Biochemist: The target is a MIP18 family-like domain-containing protein from Sulfolobaceae: MGEDLDLIEALSHVIEPESGVPAVKLGLLRIERSEKLRIIYTPPSPFVPPILVIKVAMDIARRIQGAEVIVERYFLGKEINERIKRLGNNGSI

The starting nanobody is: QLQLVESGGGLVQAGGSMRLSCAASRNIKHLNVGWHRQAPGKQRELVAKIDNSNTDYADSVKGRFTISRDNTKNTVYLQMNSLKVEDTAVYYCAAERKAAPIEYWGQGTQVTVSS

Computed backbone of the complex, before any changes:
């Protein structure tokens, strides 16, 4: 229970850059916890510029070490996800 | 912190029955709990869910599958009757809080239905 509250608290600092509102409050983040932790980000529309989608995804990755960050429902999602995974493997974000 | 462990899977002949169990490490009384399945080459799909006493089922399993919960054992069951080859899949238990964006998943249990 405390680990999950700490996770939600950390994610509450991830800001959707176009609205200035926390992504958690906008319902843009899903958390899947099994043996591994996955954080799924859905941009608020398909028209969000890719640089802003990357900014949010990297912000999540920086704040939540060890989590797999996945961008969903976005046309460059696969490319972004592969880049984020590569950067996380190097231990630097 | 919440851990889910599925059990009860295995090999069964078509027309047979099987009961899956999802044991939780914490109290699950106030959680939405569901069974999902993923067949080879297909997307994971919701099979059944239980919220308090309210149950819901995928059309493909209505009348054949029953989800139930024993809060004293922190366990959710899936009774599967009249099994078909199409029911062959890995079955996952998942639980979520209504007000939080967190789902907890088990590692899954294989169900194989032979003709």
């Amino acid at each position: 229970m405390g680990e999950d509250l700490d996770l939600i608290e950390a994610l509450s600092h991830v800001i959707e850059p176009e609205s200035g509102v926390p992504a958690v409050k906008l319902g843009l983040l899903r958390i899947e916890r099994s043996e591994k932790l996955r954080i799924i980000y859905t941009p608020p529309s398909p028209f969000v510029p890719p640089i802003l989608v990357i900014k949010v995804a990297m912000d999540i990755a920086r704040r939540i070490q060890g989590a797999e960050v996945i961008v969903e429902r976005y046309f460059l999602g696969k490319e972004i996800n592969e880049r984020i995974k590569r950067l996380g493997n190097n231990g630097s974000i | 912190q919440l851990q889910l462990v599925e059990s009860g899977g295995g090999l069964v002949q078509a027309g047979g029955s099987m009961r899956l169990s999802c044991a939780a490490s914490r109290n699950i009384k106030h959680l939405n709990v569901g069974w999902h399945r993923q067949a080879p080459g297909k997307q994971r799909e919701l099979v059944a869910k239980i919220d308090n006493s309210n149950t819901d089922y995928a059309d493909s399993v209505k009348g054949r599958f029953t989800i139930s919960r024993d809060n004293t054992k922190n366990t959710v069951y899936l009774q599967m009757n009249s099994l078909k080859v199409e029911d062959t899949a890995v079955y996952y238990c998942a639980a979520e809080r209504k007000a939080a964006p967190i789902e907890y998943w088990g590692q899954g249990t294989q169900v194989t239905v032979s003709s």

Structural biologist: Every structure and outcome here is a computed prediction, with no binding measurements behind it.

Biochemist: Numbering straight along each chain, what does the nanobody edit p.Glu103Ser do in CDR3?

Structural biologist: Predicted binding is stronger, and this becomes the working design. With Glu103 the nanobody cannot be placed reliably, whereas Ser103 forms backbone hydrogen bonds with Ile31 and Arg33 on a target strand. Removing a negative charge near target Glu32 may help.

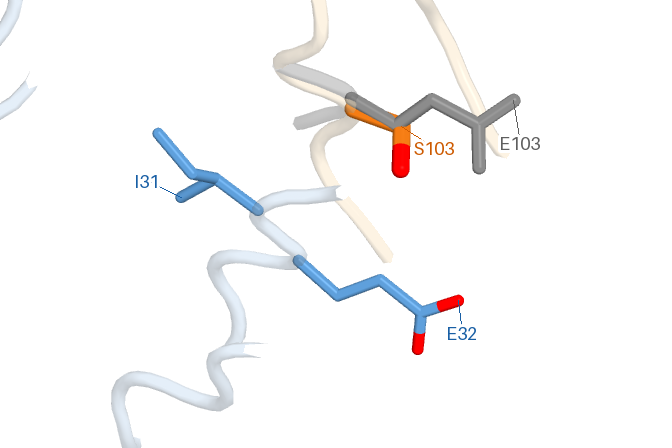
The p.Glu103Ser edit, with the old side chain gray, the new one orange, and target Ile31 and Glu32 blue. In every panel, a dashed line is a polar contact in that particular model; the text counts only contacts that most of the models share.

Biochemist: And next door, p.Tyr104Thr?

Structural biologist: Predicted binding is much weaker, with no dependable placement. Tyr104 hydrogen-bonds to target Asp4 and rests against target Arg33; threonine is probably too short to do both.

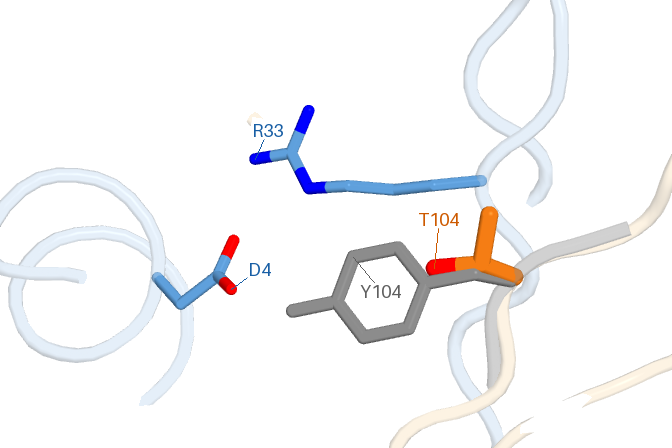
The p.Tyr104Thr edit overlaid on the earlier pose, beside target Asp4 and Arg33.

Biochemist: What about p.Ile102Leu, also in CDR3?

Structural biologist: Predicted binding is essentially unchanged, so Ile102 stays. Isoleucine touches target Asp4, Ile8 and Ile31; leucine, equally large but differently branched, loses Ile8 at no evident cost.

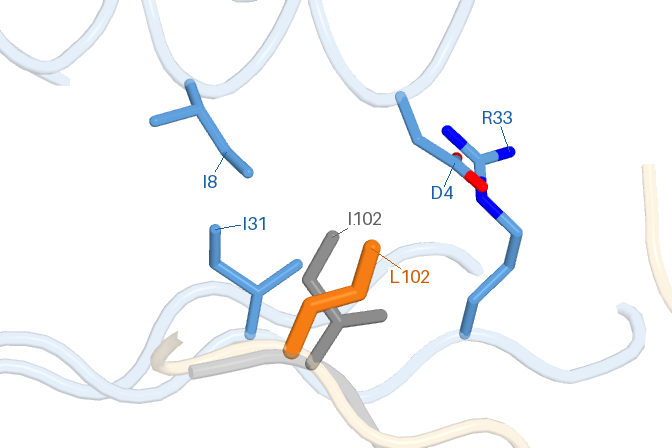
The p.Ile102Leu edit among target Asp4, Ile8, Ile31 and Arg33.

Biochemist: How does p.Leu31Tyr/p.Ser53Ala/p.Pro101Leu fare, with an edit in each CDR?

Structural biologist: It strengthens predicted binding, and all three carry forward. Leu101 keeps proline's backbone hydrogen bond to target Ile31 and adds hydrophobic contact with target Ile8, Val24 and Ile31, though nanobody Arg97 loses touch with target Met1. Nanobody positions 31 and 53 make no lasting contact, so Leu101 is a plausible but unproven contributor.

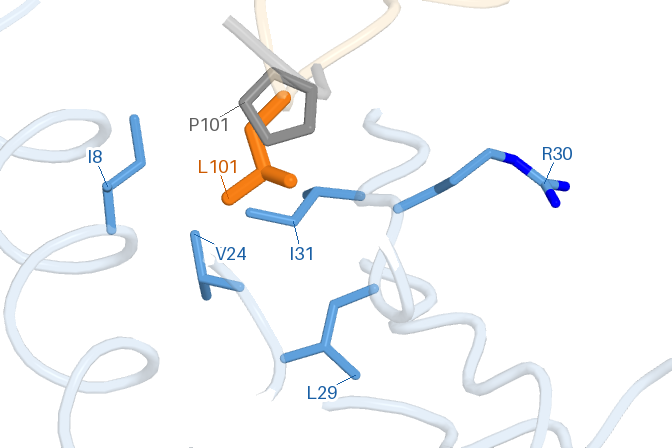
The p.Pro101Leu edit near target Ile8, Val24 and Ile31.

Biochemist: What of p.Asp51Thr/p.Ala100Gly/p.Ile102Leu, across CDR2 and CDR3?

Structural biologist: Predicted binding stays level, and the working design stands. Leu102 again misses target Ile8, while Leu101 picks up target Leu29 and Arg30. Positions 51 and 100 have no consistent partner either way.

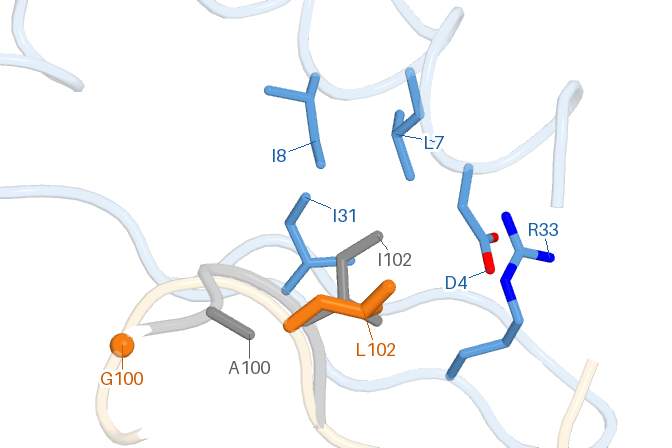
The p.Ile102Leu/p.Ala100Gly edits with target Asp4, Ile8 and Ile31.

Biochemist: And p.Asn54Gly in CDR2?

Structural biologist: It makes no real difference to predicted binding and is set aside. Neither residue steadily engages the target.

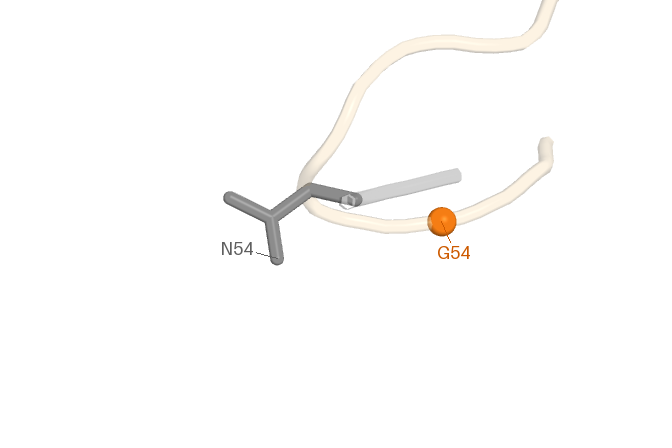
The p.Asn54Gly edit, with no target residue near enough to draw.

Biochemist: What happens with p.Lys29Arg/p.Asn54Gly/p.Lys98Pro/p.Ala100Gly, spanning all three CDRs?

Structural biologist: Predicted binding is stronger, and all four join the working design. None of these positions holds a target contact before or after, so contacts don't explain the gain. Proline and glycine might reshape CDR3, but no single edit can be credited.

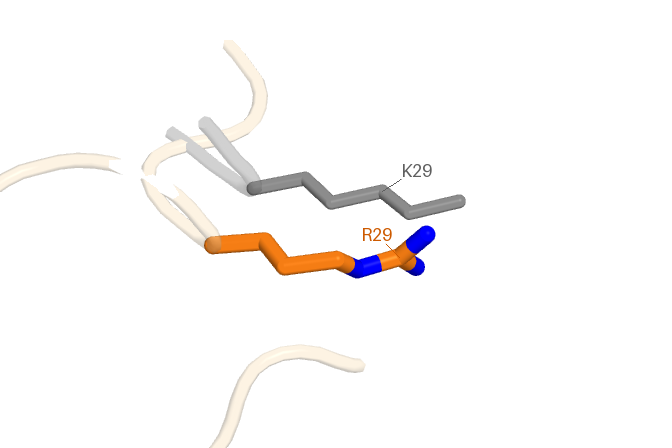
The p.Lys29Arg edit, with no target residue close enough to show.

Biochemist: Within CDR3, what does p.Leu101Tyr/p.Ser103Thr/p.Tyr104Leu do?

Structural biologist: It weakens predicted binding greatly, leaving the complex uncertain. In the working design, Leu101 touches target Ile8 and Ile31, Ser103 pairs with the target strand, and Tyr104 bonds to target Asp4. Leucine lacks tyrosine's hydroxyl, which may be part of the cause.

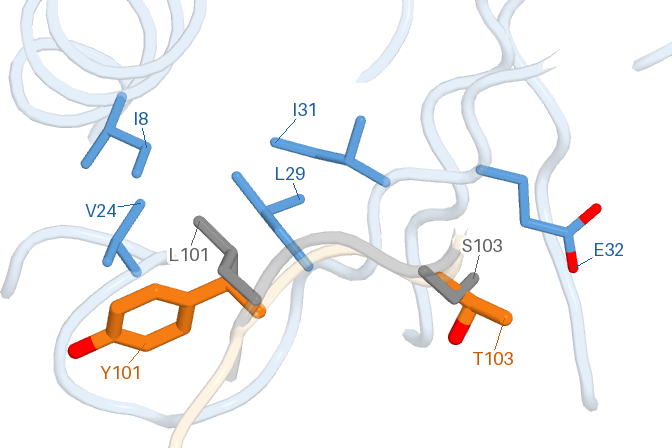
The p.Leu101Tyr/p.Ser103Thr edits overlaid on the earlier pose, near target Ile8, Val24, Ile31 and Glu32.

Biochemist: And p.Leu101Val/p.Ser103Arg/p.Tyr104Leu at the same positions?

Structural biologist: Again predicted binding is far weaker, without a trustworthy arrangement. Valine shortens a hydrophobic side chain, arginine brings bulk and charge to the paired strand, and the Tyr104 ring is gone. Their effects can't be separated.

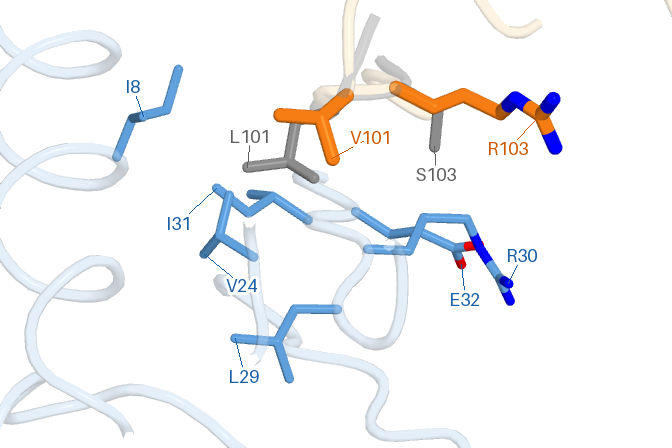
The p.Leu101Val/p.Ser103Arg edits beside target Ile8, Val24, Ile31 and Glu32.

Biochemist: How about p.Leu101Ile/p.Ile102Leu/p.Ser103Gly/p.Tyr104Ser?

Structural biologist: This variant has much weaker predicted binding and no convincing fit. Glycine may loosen the segment that pairs with the target strand, and serine probably can't replace a ring lying against target Arg33.

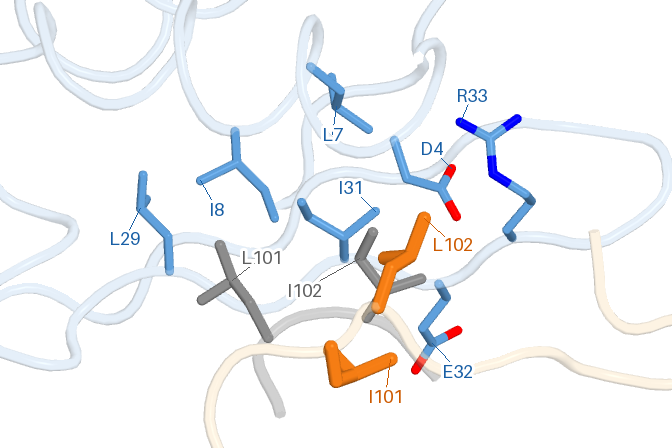
The p.Leu101Ile/p.Ile102Leu edits overlaid on the earlier pose, with target Asp4, Ile8 and Ile31.

Biochemist: What does p.Ile102Trp do alone?

Structural biologist: Predicted binding becomes far weaker, and the placement unreliable. Ile102 sits between the target's helix, at Asp4 and Ile8, and its strand, at Ile31. That space accepts leucine but seems too tight for tryptophan.

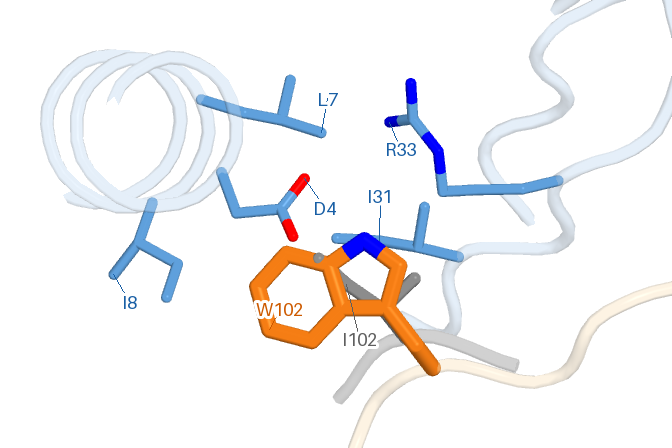
The p.Ile102Trp edit among target Asp4, Leu7, Ile8 and Ile31.

Biochemist: And p.Asp51Ser/p.Arg97Ser/p.Leu101Ile/p.Ile102Leu, in CDR2 and CDR3?

Structural biologist: Predicted binding is weaker, so none is kept. Position 101 trades target Ile8 for Val24, and position 102 also loses Ile8, while 51 and 97 have no persistent contacts. Releasing target Ile8 from both positions may be the cost.

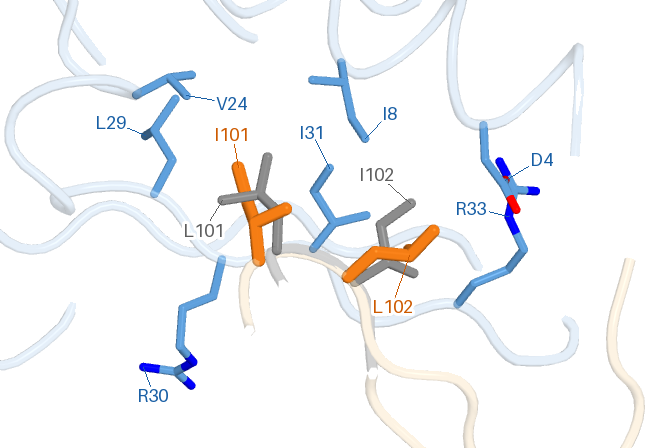
The p.Leu101Ile/p.Ile102Leu edits near target Asp4, Ile8, Val24 and Ile31.

Biochemist: What about p.Leu101Ile by itself?

Structural biologist: Predicted binding is stronger, and Ile101 enters the working design. It retains the backbone bond and packing with target Ile31 but drops target Ile8, so contacts alone don't account for this. Isoleucine's beta-branching favors an extended backbone, which may suit strand pairing.

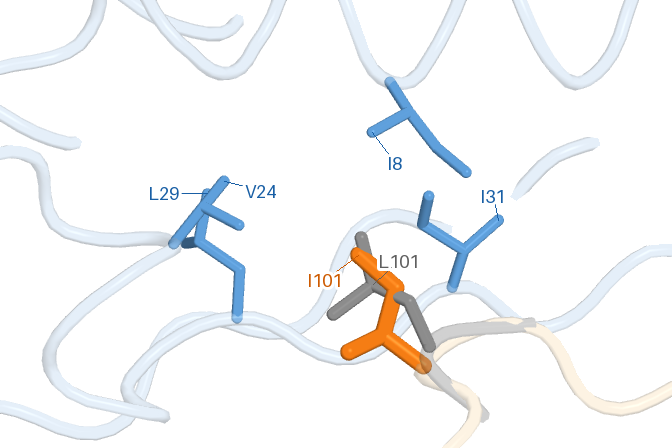
The p.Leu101Ile edit beside target Ile8, Val24, Leu29 and Ile31.

Biochemist: How does p.Ile101Asp/p.Ile102Tyr/p.Tyr104Arg compare?

Structural biologist: Its predicted binding is much weaker, with no credible docking. Plausibly, aspartate puts charge against hydrophobic target Ile31, tyrosine crowds the space Ile102 fills, and arginine is repelled by target Arg33.

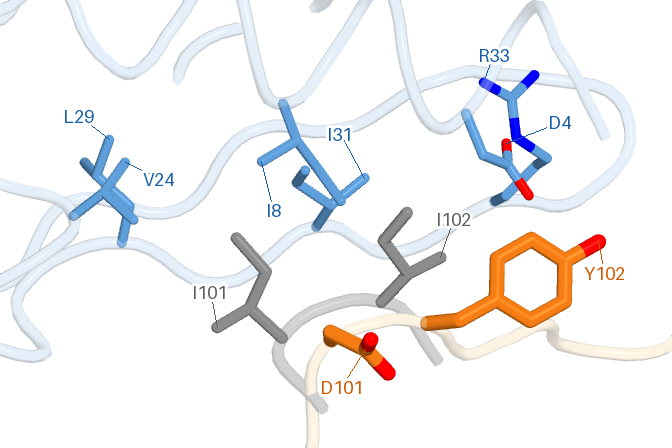
The p.Ile101Asp/p.Ile102Tyr edits overlaid on the earlier pose, with target Asp4, Ile8 and Ile31.

Biochemist: And p.Asp51Thr/p.Ile101Leu/p.Ile102Leu?

Structural biologist: That weakens predicted binding. Leu101 keeps its backbone bond but leans on target Val24 instead of Ile31, Leu102 loses target Ile8, and position 51 remains uninvolved. Nanobody framework Arg44 also approaches target Arg30, a possible repulsion.

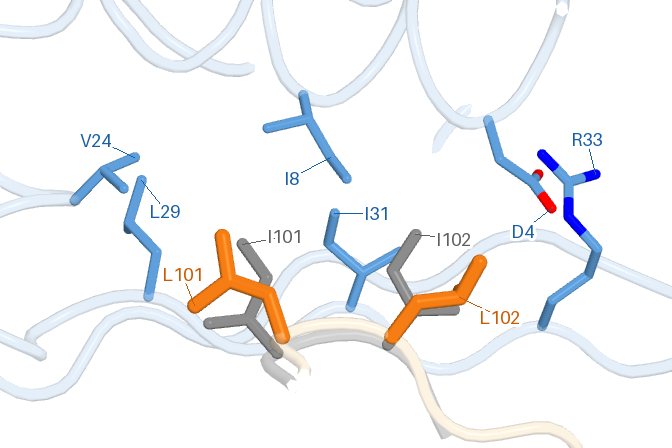
The p.Ile101Leu/p.Ile102Leu edits among target Ile8, Val24 and Ile31.

Biochemist: What about p.His30Gly/p.Ile101Leu/p.Ile102Leu, which includes a CDR1 edit?

Structural biologist: Predicted binding is weaker here too. Nanobody position 30 has no stable contact either way, and Leu101 keeps target Ile31, but Leu102 loses target Ile8 and the same arginines draw close. Both variants undo the favorable Ile101, which probably contributes.

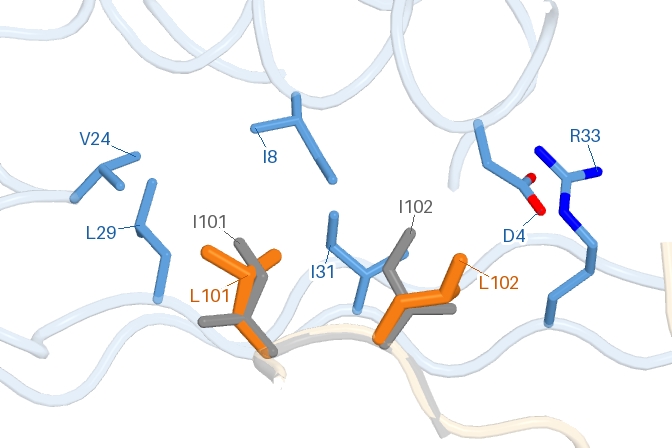
The p.Ile101Leu/p.Ile102Leu edits with target Asp4, Ile8 and Ile31.

Biochemist: What comes of p.Ile101Tyr?

Structural biologist: Far weaker predicted binding. The backbone bond to target Ile31 survives, but the side chain leaves that residue for target Ile8 and Val24, and nanobody Arg44 nears target Arg30. The ring may be too bulky to let the loop sit well.

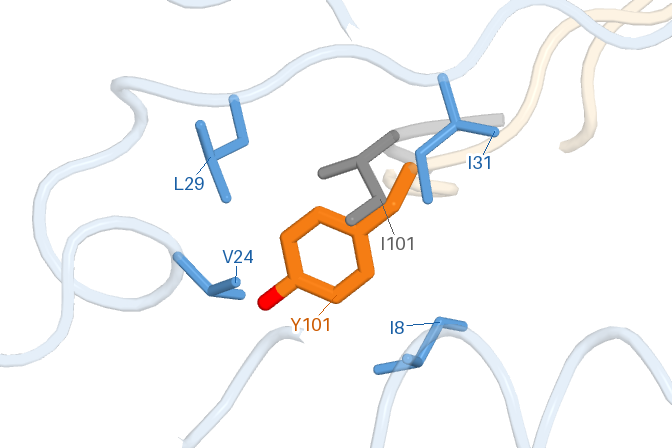
The p.Ile101Tyr edit near target Ile8, Val24, Leu29 and Ile31.

Biochemist: And p.Ser103Tyr?

Structural biologist: Predicted binding weakens sharply. Backbone pairing with target Ile31 and Arg33 persists, but serine's additional hydrogen bond to the Ile31 backbone disappears. A small hydroxyl side chain seems to fit where tyrosine or glutamate fits poorly.

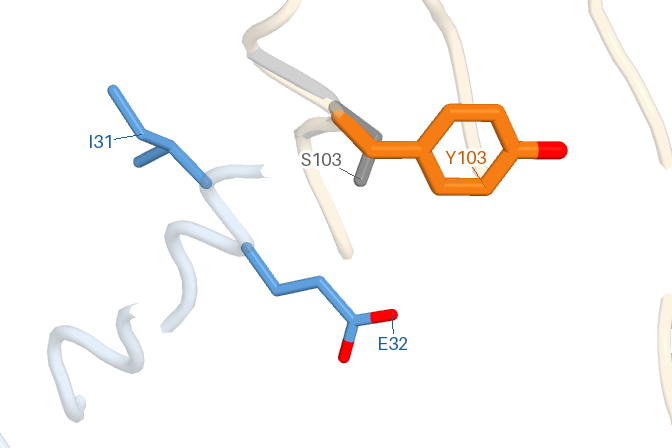
The p.Ser103Tyr edit beside target Ile31 and Glu32.

Biochemist: What does p.Tyr104Pro do?

Structural biologist: Predicted binding is much weaker, with no well-defined complex. Proline can't reproduce tyrosine's hydrogen bond to target Asp4 or its broad contact with target Asp4 and Arg33, and may distort the neighboring strand pairing.

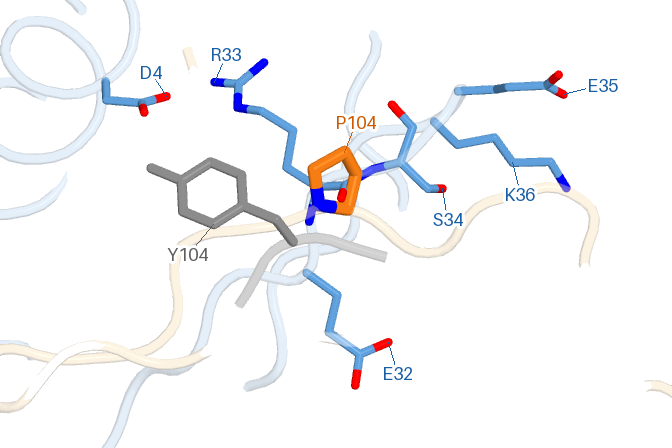
The p.Tyr104Pro edit overlaid on the earlier pose, near target Asp4, Glu32 and Arg33.

Biochemist: Which design comes out best overall?

Structural biologist: The working design carrying p.Lys29Arg/p.Leu31Tyr/p.Ser53Ala/p.Asn54Gly/p.Lys98Pro/p.Ala100Gly/p.Pro101Ile/p.Glu103Ser: QLQLVESGGGLVQAGGSMRLSCAASRNIRHYNVGWHRQAPGKQRELVAKIDNAGTDYADSVKGRFTISRDNTKNTVYLQMNSLKVEDTAVYYCAAERPAGIISYWGQGTQVTVSS

Its predicted binding is far stronger than the starting nanobody's, although the modelled interface is only moderately certain.

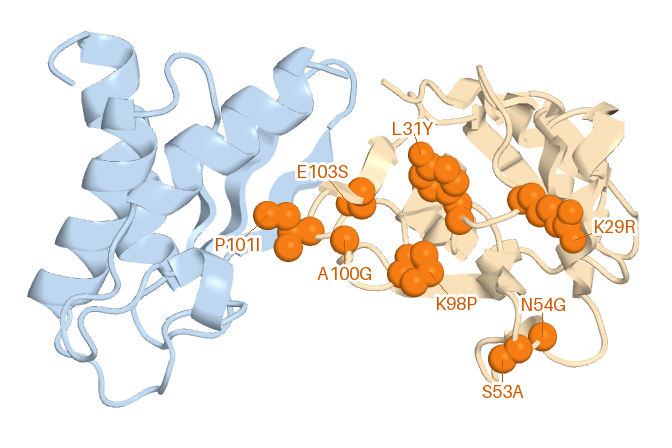
The whole final complex, with the target pale blue, the nanobody pale orange and side chains that differ from the start as orange spheres.

Biochemist: So what does this target want from a binder?

Structural biologist: The predictions favor a CDR3 whose positions 101 to 104 run along the target's Ile31 to Arg33 strand, paired backbone to backbone. Isoleucine is preferred at 101, against target Ile31. Position 102 suits a medium aliphatic side chain between the target's helix and strand, with isoleucine reaching target Ile8 and leucine tolerated on its own. Small, polar serine suits 103, and tyrosine at 104 bridges target Asp4 and Arg33.

The framework adds modelled contacts that no variant tests: Trp105 touches target Glu32 and bonds to the target's Arg33 backbone, Gln1 hydrogen-bonds to target Arg33, and Arg44 forms a salt bridge with target Glu32, though close to the target's like-charged Arg38.

The predictions argue against large aromatics at 101 to 103, glutamate at 103, and replacing Tyr104, since every variant lacking it has much weaker predicted binding.